Refining a nanobody against Sjogrens syndrome scleroderma autoantigen 1

The nanobody covered a helical stretch of Sjogrens syndrome scleroderma autoantigen 1 from Thermocladium, together with nearby strands and a cysteine-containing loop. The helix offered acidic side chains, hydrophobic ones and the shallow hollows left by glycines. All structures and outcomes here came from a computer model, so they are plausible predictions that no measurement has checked.

Target sequence: MASSDPVIRRMAELMREGAALTQYACPTCGTPLLRLKSGKYYCARCDKEVVLVKSEEEERSVSIRYGLVGVRDVVYGKIMAISRTLESSREVDDVDRSTAALINLLRALDLLNHLIGGEQEKHAD

Starting nanobody: QVQLVESGGGLVQAEGSLRLSCLVSGDFFEYSILGWYRQAPGKQREFVARIIGDDNISYADSVRGRFTISKDNSKKTLYLQMGSLQPEDTAVYYCRLLFFGEYWGQGTQVTVSS

The two are predicted to dock like this:
């Protein structure tokens, strides 16, 4: 009965490979979650990694990270636009202005990459 | 600046279905946390469903299996497909968006008659 359920069988296989059964249920389907050796949560029924949001503070943190990705996409788009302007520019003043803007955009991109995932984590321990 | 407008509410008989929509004005829809909440008369507002990114979906236990949250990034619209409706689902349903701040819609009334 339980051994014939393909989801249960998959969970058992993952546990033999080092995953641990957790006290948490998948917020989508309710199946008990496994914690992989990587530390990530996984739902065998949904066959995907699950991000648990257990508090308002965690929700806000996730929201900020997703928001920063959106800002980075805007910056990247502006880099591409200014690059096209630079490609077609012939006047020295236009080239200088476009190059200065590009430098600022590249610095913003570097900062955004750092904030989104650079230092692994800046969590207070 | 960000505005959320719910629609699709109304009166429906038990075991019926409704689809709620939430049209979001403004940029960054696809980078926001989106959700549905509801408030029945005399009760506190309660969580119904949430979507983070494209596929991180959560449901309240009371609606799992009956409701489906989804979104369309190109139309900047969040949806709630509600099936197997019961009188206990009667409430004002609110759309919520989280993006460096919290934003709420005006709500849409859903009434389920027996």
């Amino acid at each position: 009965m339980a051994s014939s359920d393909p989801v249960i069988r998959r969970m058992a296989e993952l546990m033999r490979e080092g995953a641990a059964l957790t006290q948490y249920a998948c917020p989508t389907c309710g199946t008990p979650l496994l914690r992989l050796k990587s530390g990530k949560y996984y739902c065998a029924r949904c066959d995907k990694e699950v991000v648990l949001v257990k508090s308002e503070e965690e929700e806000r943190s996730v929201s900020i990270r997703y928001g920063l990705v959106g800002v980075r996409d805007v910056v990247y788009g502006k880099i591409m636009a200014i690059s096209r302007t630079l490609e077609s520019s012939r006047e020295v003043d236009d080239v200088d202005r476009s190059t200065a803007a590009l430098i600022n955009l590249l610095r913003a991109l570097d900062l955004l990459n750092h904030l989104i995932g650079g230092e692994q984590e800046k969590h207070a321990d | 600046q960000v505005q959320l407008v719910e629609s699709g509410g109304g009166l429906v008989q038990a075991e019926g279905s409704l689809r709620l929509s939430c049209l979001v004005s403004g940029d960054f829809f696809e980078y926001s946390i989106l959700g549905w909440y509801r408030q029945a008369p005399g009760k506190q507002r309660e969580f119904v469903a949430r979507i983070i990114g494209d596929d991180n979906i959560s449901y309240a236990d009371s609606v799992r299996g009956r409701f489906t949250i989804s979104k369309d990034n190109s139309k900047k619209t969040l949806y709630l497909q509600m099936g197997s409706l019961q009188p206990e689902d009667t409430a004002v349903y609110y759309c919520r968006l989280l993006f460096f701040g919290e934003y709420w819609g005006q709500g849409t009334q859903v009434t389920v008659s027996s």

Residues are numbered sequentially along each chain, without an antibody numbering scheme. Swaps always refer to the binder, and each variant was built on and compared with the current lead, at first the starting nanobody.

The first variant was G53F+I57P, in CDR2. Gly53 had grazed target Tyr66, and Ile57 had a backbone hydrogen bond to target Thr28. The pair underperformed in silico. Phe53 lay against Tyr66, but Pro57 lacked the bond, and binder Asp55 and Arg64 each lost one too. The loop may have shifted at the expense of its polar anchors.

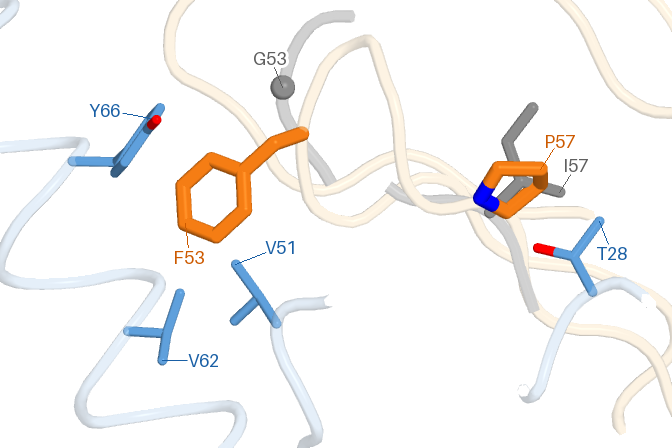
I57P and G53F near target Thr28, Val51, Val62 and Tyr66, with old side chains gray, new ones orange and target residues blue. Only one of the repeated predictions is pictured each time, with dashes for its possible hydrogen bonds; a bond that most other predictions lack is treated as absent in the text.

In I33V+F99L, the CDR1 residue Ile33 had touched target Val62 and Ser63, while Phe99 in CDR3 had covered target Gly67. Predicted binding was about unchanged. Val33 met target Glu59 and Ser63, and Leu99 took over binder Leu98's backbone bond to Ser63. Neither original side chain seemed essential.

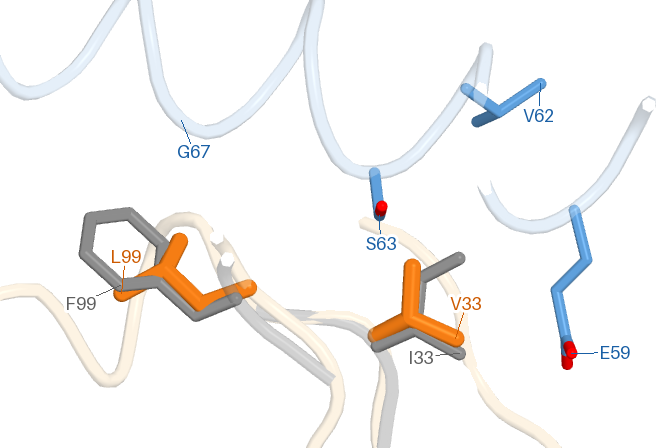
I33V and F99L beside target Glu59, Val62, Ser63 and Gly67.

Next came F28Q+D55E+S58Q. Phe28 in CDR1 had rested on target Gly70 and Val74. In CDR2, Asp55 had a backbone bond to target Lys48, and Ser58 touched target Pro27. This variant scored far below the lead. Glu55 and Gln58 preserved those contacts, whereas Gln28 found no stable partner, making the lost aromatic cover the likeliest cause.

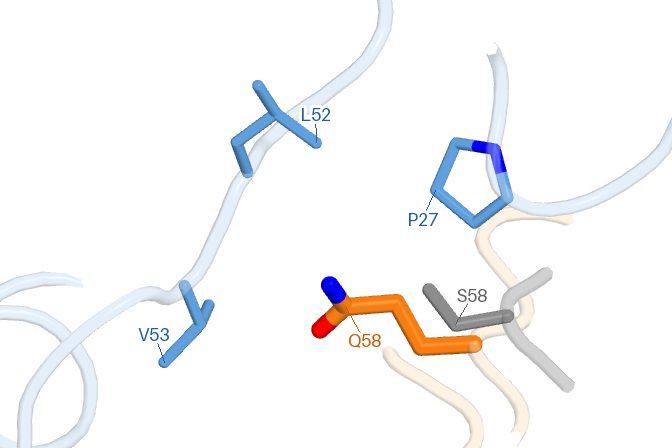
S58Q with target Pro27, Leu52 and Val53.

R50P+G53M+D55V altered CDR2 at Arg50, which had a salt bridge to target Glu59, at Gly53, near target Tyr66, and at Asp55, bonded to target Lys48. It was expected to be a much weaker binder, and the model could not place it reliably. Proline removes the charge and can distort a strand, though any of the swaps could have contributed.

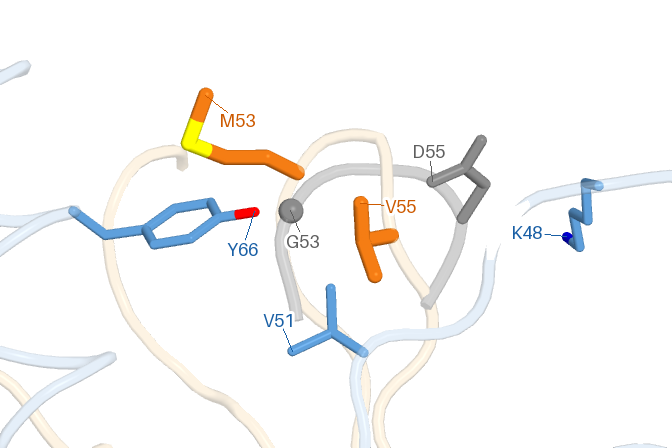
D55V and G53M laid onto the earlier design's pose, near target Lys48, Val51 and Tyr66.

I52Y+G53D changed Ile52, which had nestled against target Val62 and Tyr66, and its neighbor Gly53 at the edge of that patch. Predicted binding was far weaker, with no trustworthy arrangement of the complex. A bulky ring and a new charge may have been too much for a snug hydrophobic site.

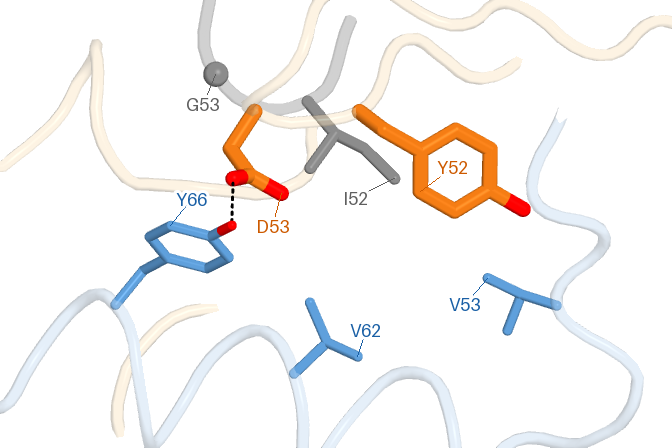
I52Y and G53D beside target Val53, Val62 and Tyr66.

With R50H+F100L, the residues replaced were Arg50, paired with target Glu59, and Phe100 in CDR3, which spanned target Ile64, Gly67 and Leu68. The combination was predicted to be severely damaging, and its position on the target was uncertain. Histidine is shorter than arginine and mostly neutral, and leucine lacks a flat face, so both sites may have suffered.

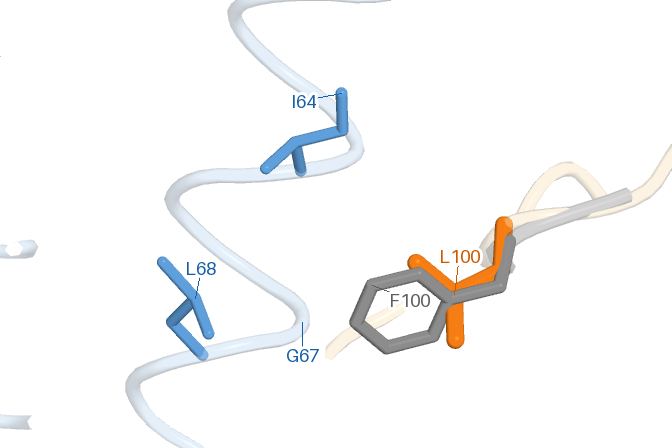
F100L near target Ile64, Gly67 and Leu68.

S32T+I57P involved Ser32 in CDR1, which had no lasting target contact, and Ile57, with its backbone bond to target Thr28. It outperformed the starting design in silico and became the current lead. Pro57 kept the bond and also leaned on Thr28, while Thr32 stayed off the target. Proline may have stiffened the loop, or threonine helped from within the binder; the two effects were not separated.

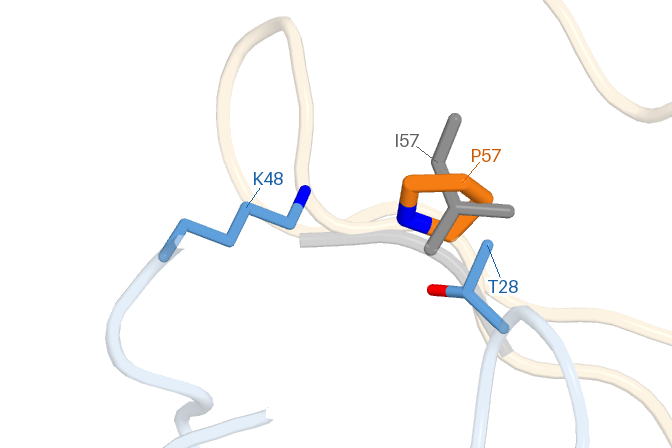
I57P with target Thr28 and Lys48.

Y31D+G53F+F100W followed. Tyr31 in CDR1 had lain over target Val69 and Gly70 and hydrogen-bonded to target Asp73. Gly53 still skimmed target Tyr66, and Phe100 now covered target Gly67, Leu68 and Val71. The variant scored far below the new lead and could not be docked with confidence. An aspartate facing Asp73 would be repelled, and tryptophan might have crowded the helix.

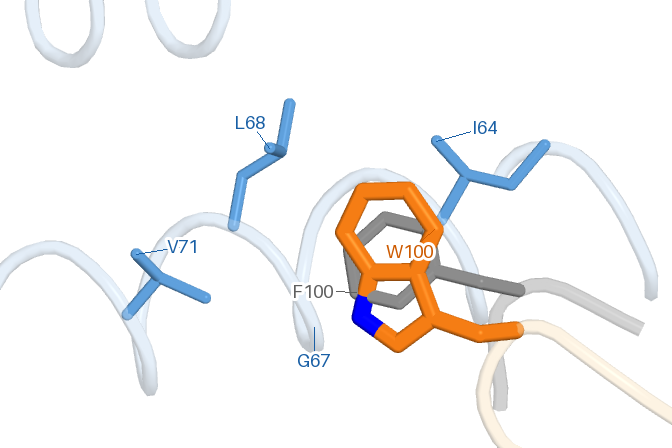
F100W beside target Ile64, Gly67, Leu68 and Val71.

G53F+S58Q enlarged Gly53, at the fringe of target Tyr66, and Ser58, against target Pro27. It scored level with the lead and was not kept. Phe53 reached Tyr66 and Gln58 bonded to the backbone of target Val51, but binder Asp55 lost its bond to target Lys48 and Pro57 fitted less closely. Gains and losses apparently canceled.

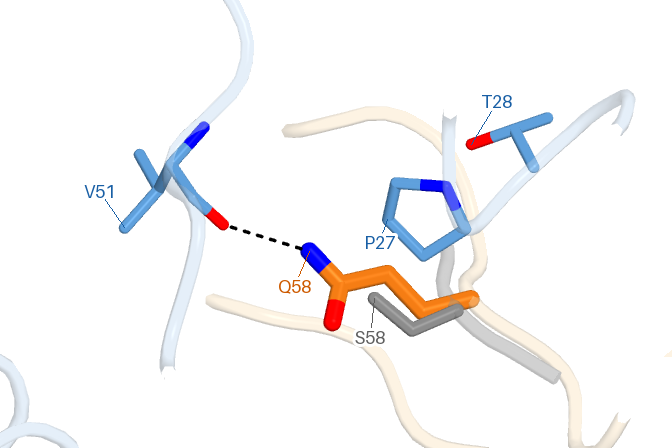
S58Q near target Pro27, Thr28 and Val51.

S58Q+F99S again replaced Ser58 beside target Pro27, along with Phe99 over target Gly67. The swaps were predicted to be tolerated, without a gain, so the lead stayed. Gln58 again reached the backbone of target Val51, and Ser99 made a backbone bond to target Ser63. Position 99 did not appear to need a ring.

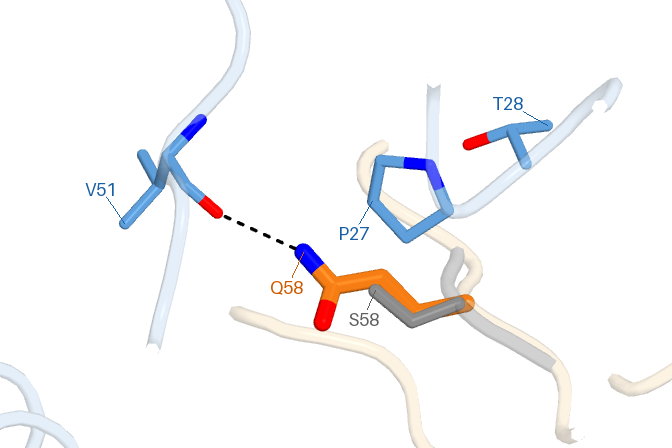
S58Q among target Pro27, Thr28 and Val51.

In I33T+G53F, Ile33 had been touching target Val62 and Ser63, and Gly53 brushing target Tyr66. Predicted binding was weaker. Thr33 made only faint contact with target Glu59 and Ser63, while Phe53 sat on Tyr66. Threonine may have given up hydrophobic contact without earning a hydrogen bond in return.

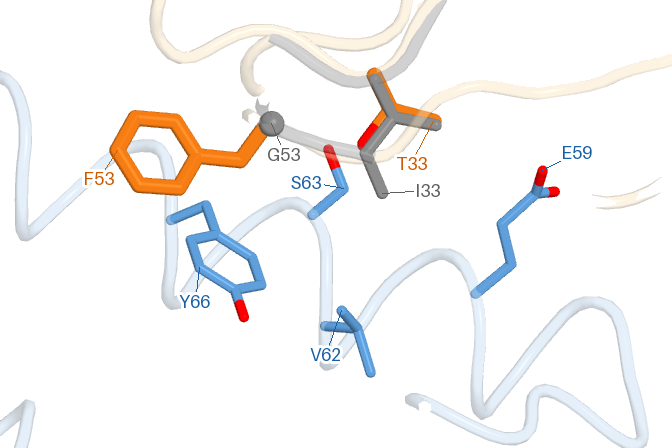
I33T and G53F with target Glu59, Val62, Ser63 and Tyr66.

D55E+S58Q+F99S replaced Asp55, backbone-bonded to target Lys48, Ser58 at target Pro27 and Phe99 at target Gly67. This variant was expected to be a stronger binder and became the current lead. Glu55 rested on target Val51 and hydrogen-bonded to target Tyr66, while Gln58 and Ser99 repeated their earlier bonds. Since S58Q+F99S had been neutral on the same lead, D55E made the difference here, probably through its longer reach.

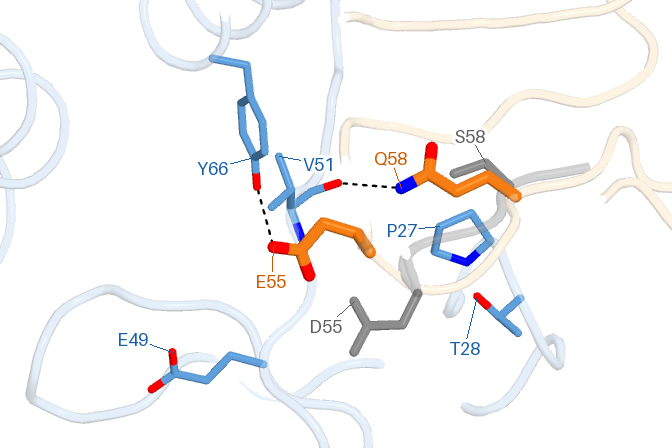
S58Q and D55E near target Pro27, Thr28, Glu49, Val51 and Tyr66.

F28D+Y31D changed Phe28, by then covering target Gly70, Val71 and Val74, and Tyr31, on target Val69, Gly70 and Asp73. It underperformed badly in silico. Asp28 held no stable contact, and Asp31 touched Gly70 but sat close to Asp73. Lost hydrophobic cover and repulsion between like charges probably acted together.

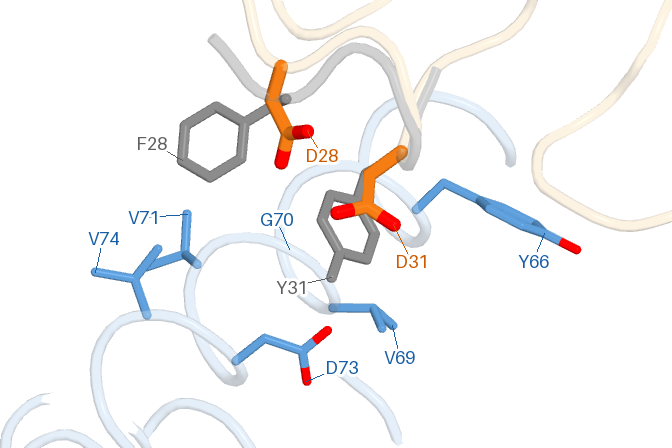
Y31D and F28D beside target Tyr66, Val69, Gly70, Val71, Asp73 and Val74.

P57N+L98F acted on Pro57, backbone-bonded to target Thr28, and Leu98 in CDR3, seated against target Glu59 and Ser63. The result scored far below the lead, with no dependable binding geometry. Without contacts to inspect, a looser CDR2 and crowding at position 98 remained only possible explanations.

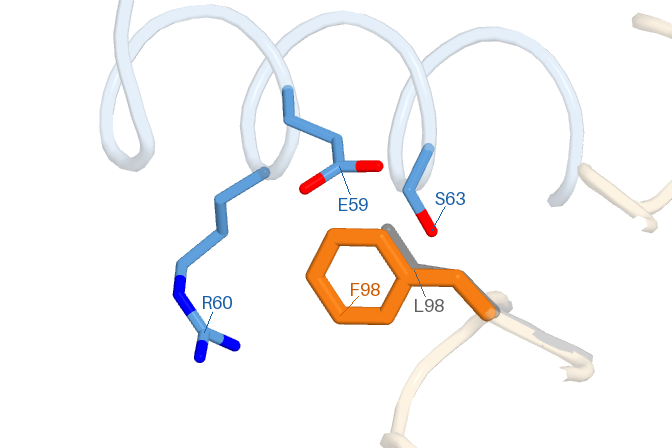
L98F near target Glu59, Arg60 and Ser63.

S99G+F100L trimmed Ser99, which had a backbone bond to target Ser63, and Phe100, spread across target Ile64, Gly67, Leu68 and Val71. Predicted binding was much weaker. Gly99 hardly reached Ser63, and Leu100 had no steady hold on the helix. Position 99 had accepted other residues, so the lost ring at 100 was the likelier cause, although glycine may also have loosened CDR3.

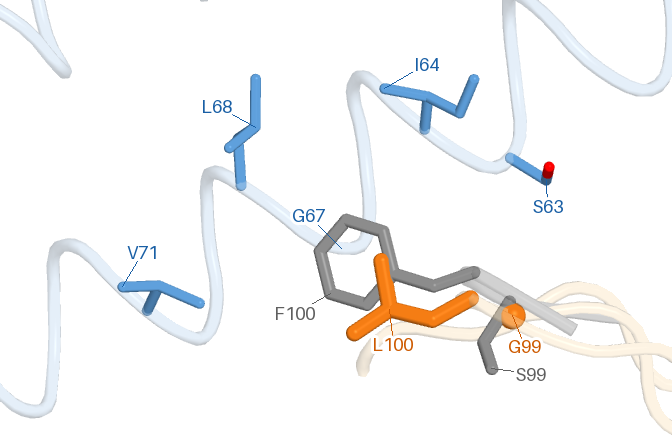
F100L and S99G with target Ser63, Ile64, Gly67, Leu68 and Val71.

Y31L+R96D replaced Tyr31, with its ring on target Val69 and Gly70 and its bond to target Asp73, and Arg96 in CDR3, salt-bridged to target Glu59. The pair was predicted to be highly damaging, and the model settled on no convincing complex. Leucine has no hydroxyl to offer Asp73, and aspartate at 96 would likely turn attraction into repulsion.

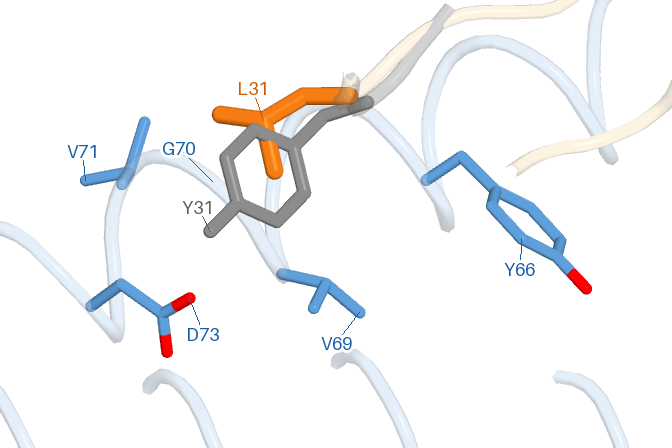
Y31L laid onto the earlier design's pose, near target Tyr66, Val69, Gly70, Val71 and Asp73.

Y31R+R50V+F100Y changed Tyr31 at target Asp73, Arg50 at target Glu59 and Phe100 on the patch around target Gly67. It was expected to be a far weaker binder, and its placement was unreliable. Arginine could in principle pair with Asp73, but valine cannot form a salt bridge and tyrosine brings a hydroxyl to a nonpolar site. The cost could not be assigned to one swap.

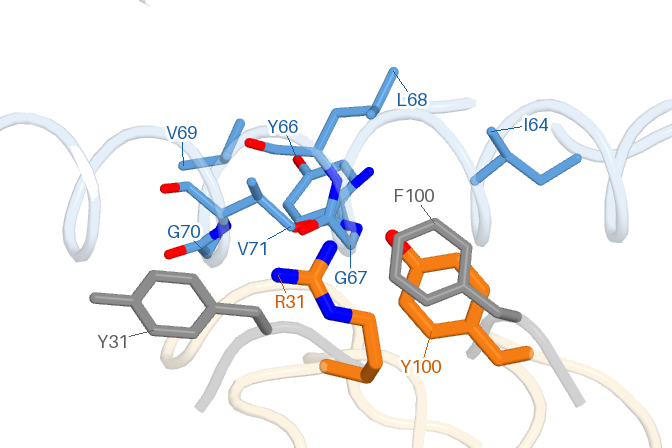
Y31R and F100Y laid onto the earlier design's pose, near target Ile64, Tyr66, Gly67, Leu68, Val69, Gly70 and Val71.

In F28L+Q58D, Phe28 had covered target Gly70, Val71 and Val74, and Gln58 had touched target Pro27 and bonded to the backbone of target Val51. The variant scored well below the lead, a large drop. Leu28 lost touch with the helix and Asp58 only skimmed Pro27, while binder Glu55 and Pro57 lost their bonds to target Tyr66 and Thr28. Hydrophobicity alone seemed insufficient at 28, though the CDR2 losses may have mattered too.

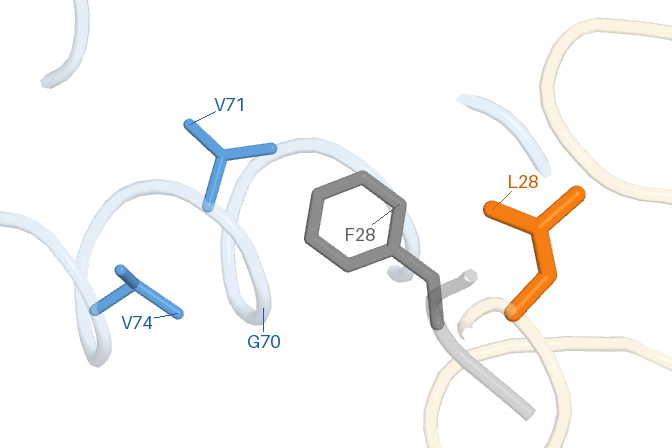
F28L beside target Gly70, Val71 and Val74.

I33T+G53A revisited Ile33, against target Val62 and Ser63, and Gly53, just within reach of target Tyr66. It outperformed the lead in silico and replaced it. Thr33 hydrogen-bonded to Ser63, although binder Ser99 lost its own bond there, and both Ala53 and binder Glu55 lay against Tyr66. A methyl group may have filled the gap while letting Thr33 settle better than it had alongside Phe53, but the lead had also changed since that variant.

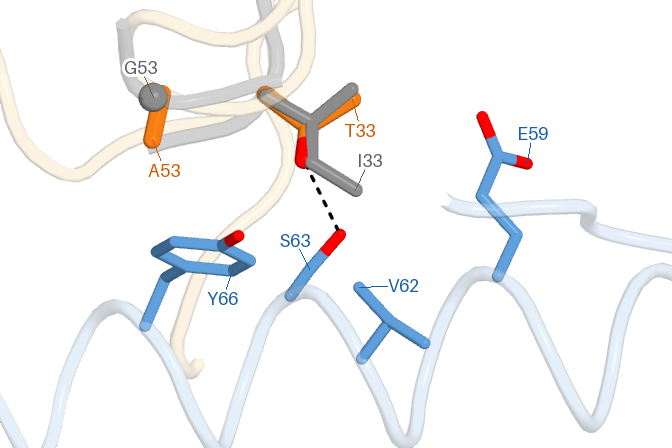
I33T and G53A near target Glu59, Val62, Ser63 and Tyr66.

This variant was the best overall, carrying S32T+I33T+G53A+D55E+I57P+S58Q+F99S. It scored far above the starting nanobody, and its modeled interface was a confident one.

Final nanobody: QVQLVESGGGLVQAEGSLRLSCLVSGDFFEYTTLGWYRQAPGKQREFVARIIADENPQYADSVRGRFTISKDNSKKTLYLQMGSLQPEDTAVYYCRLLSFGEYWGQGTQVTVSS

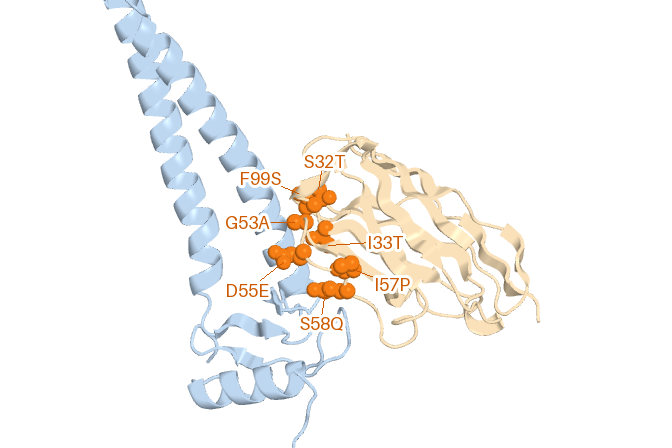
The whole final complex, with the target pale blue, the binder pale orange and side chains that differ from the start as orange spheres.

For this target, the predictions favored aromatic rings over the helix glycines: binder Phe100 on target Gly67 and its hydrophobic neighbors, and binder Phe28 and Tyr31 around target Gly70, with the tyrosine bonded to target Asp73. They also favored keeping binder Arg50 and Arg96 paired with target Glu59, and the aliphatic Ile52 and Leu98 against the helix. These positions were only ever swapped in combination, so their individual importance is inferred.

Around that core, the predictions favored modest adjustments in the binder: alanine at 53 and glutamate at 55 against target Tyr66, threonine at 33 where it could bond to target Ser63, and proline at 57, introduced with Thr32, beside target Thr28. Glutamine at 58 and smaller residues at 99 were tolerated. They argued against acidic residues facing target Glu59 or Asp73, leucine in place of the anchoring rings, and added bulk at 52 or 98, while a large ring at 53 never brought a predicted gain.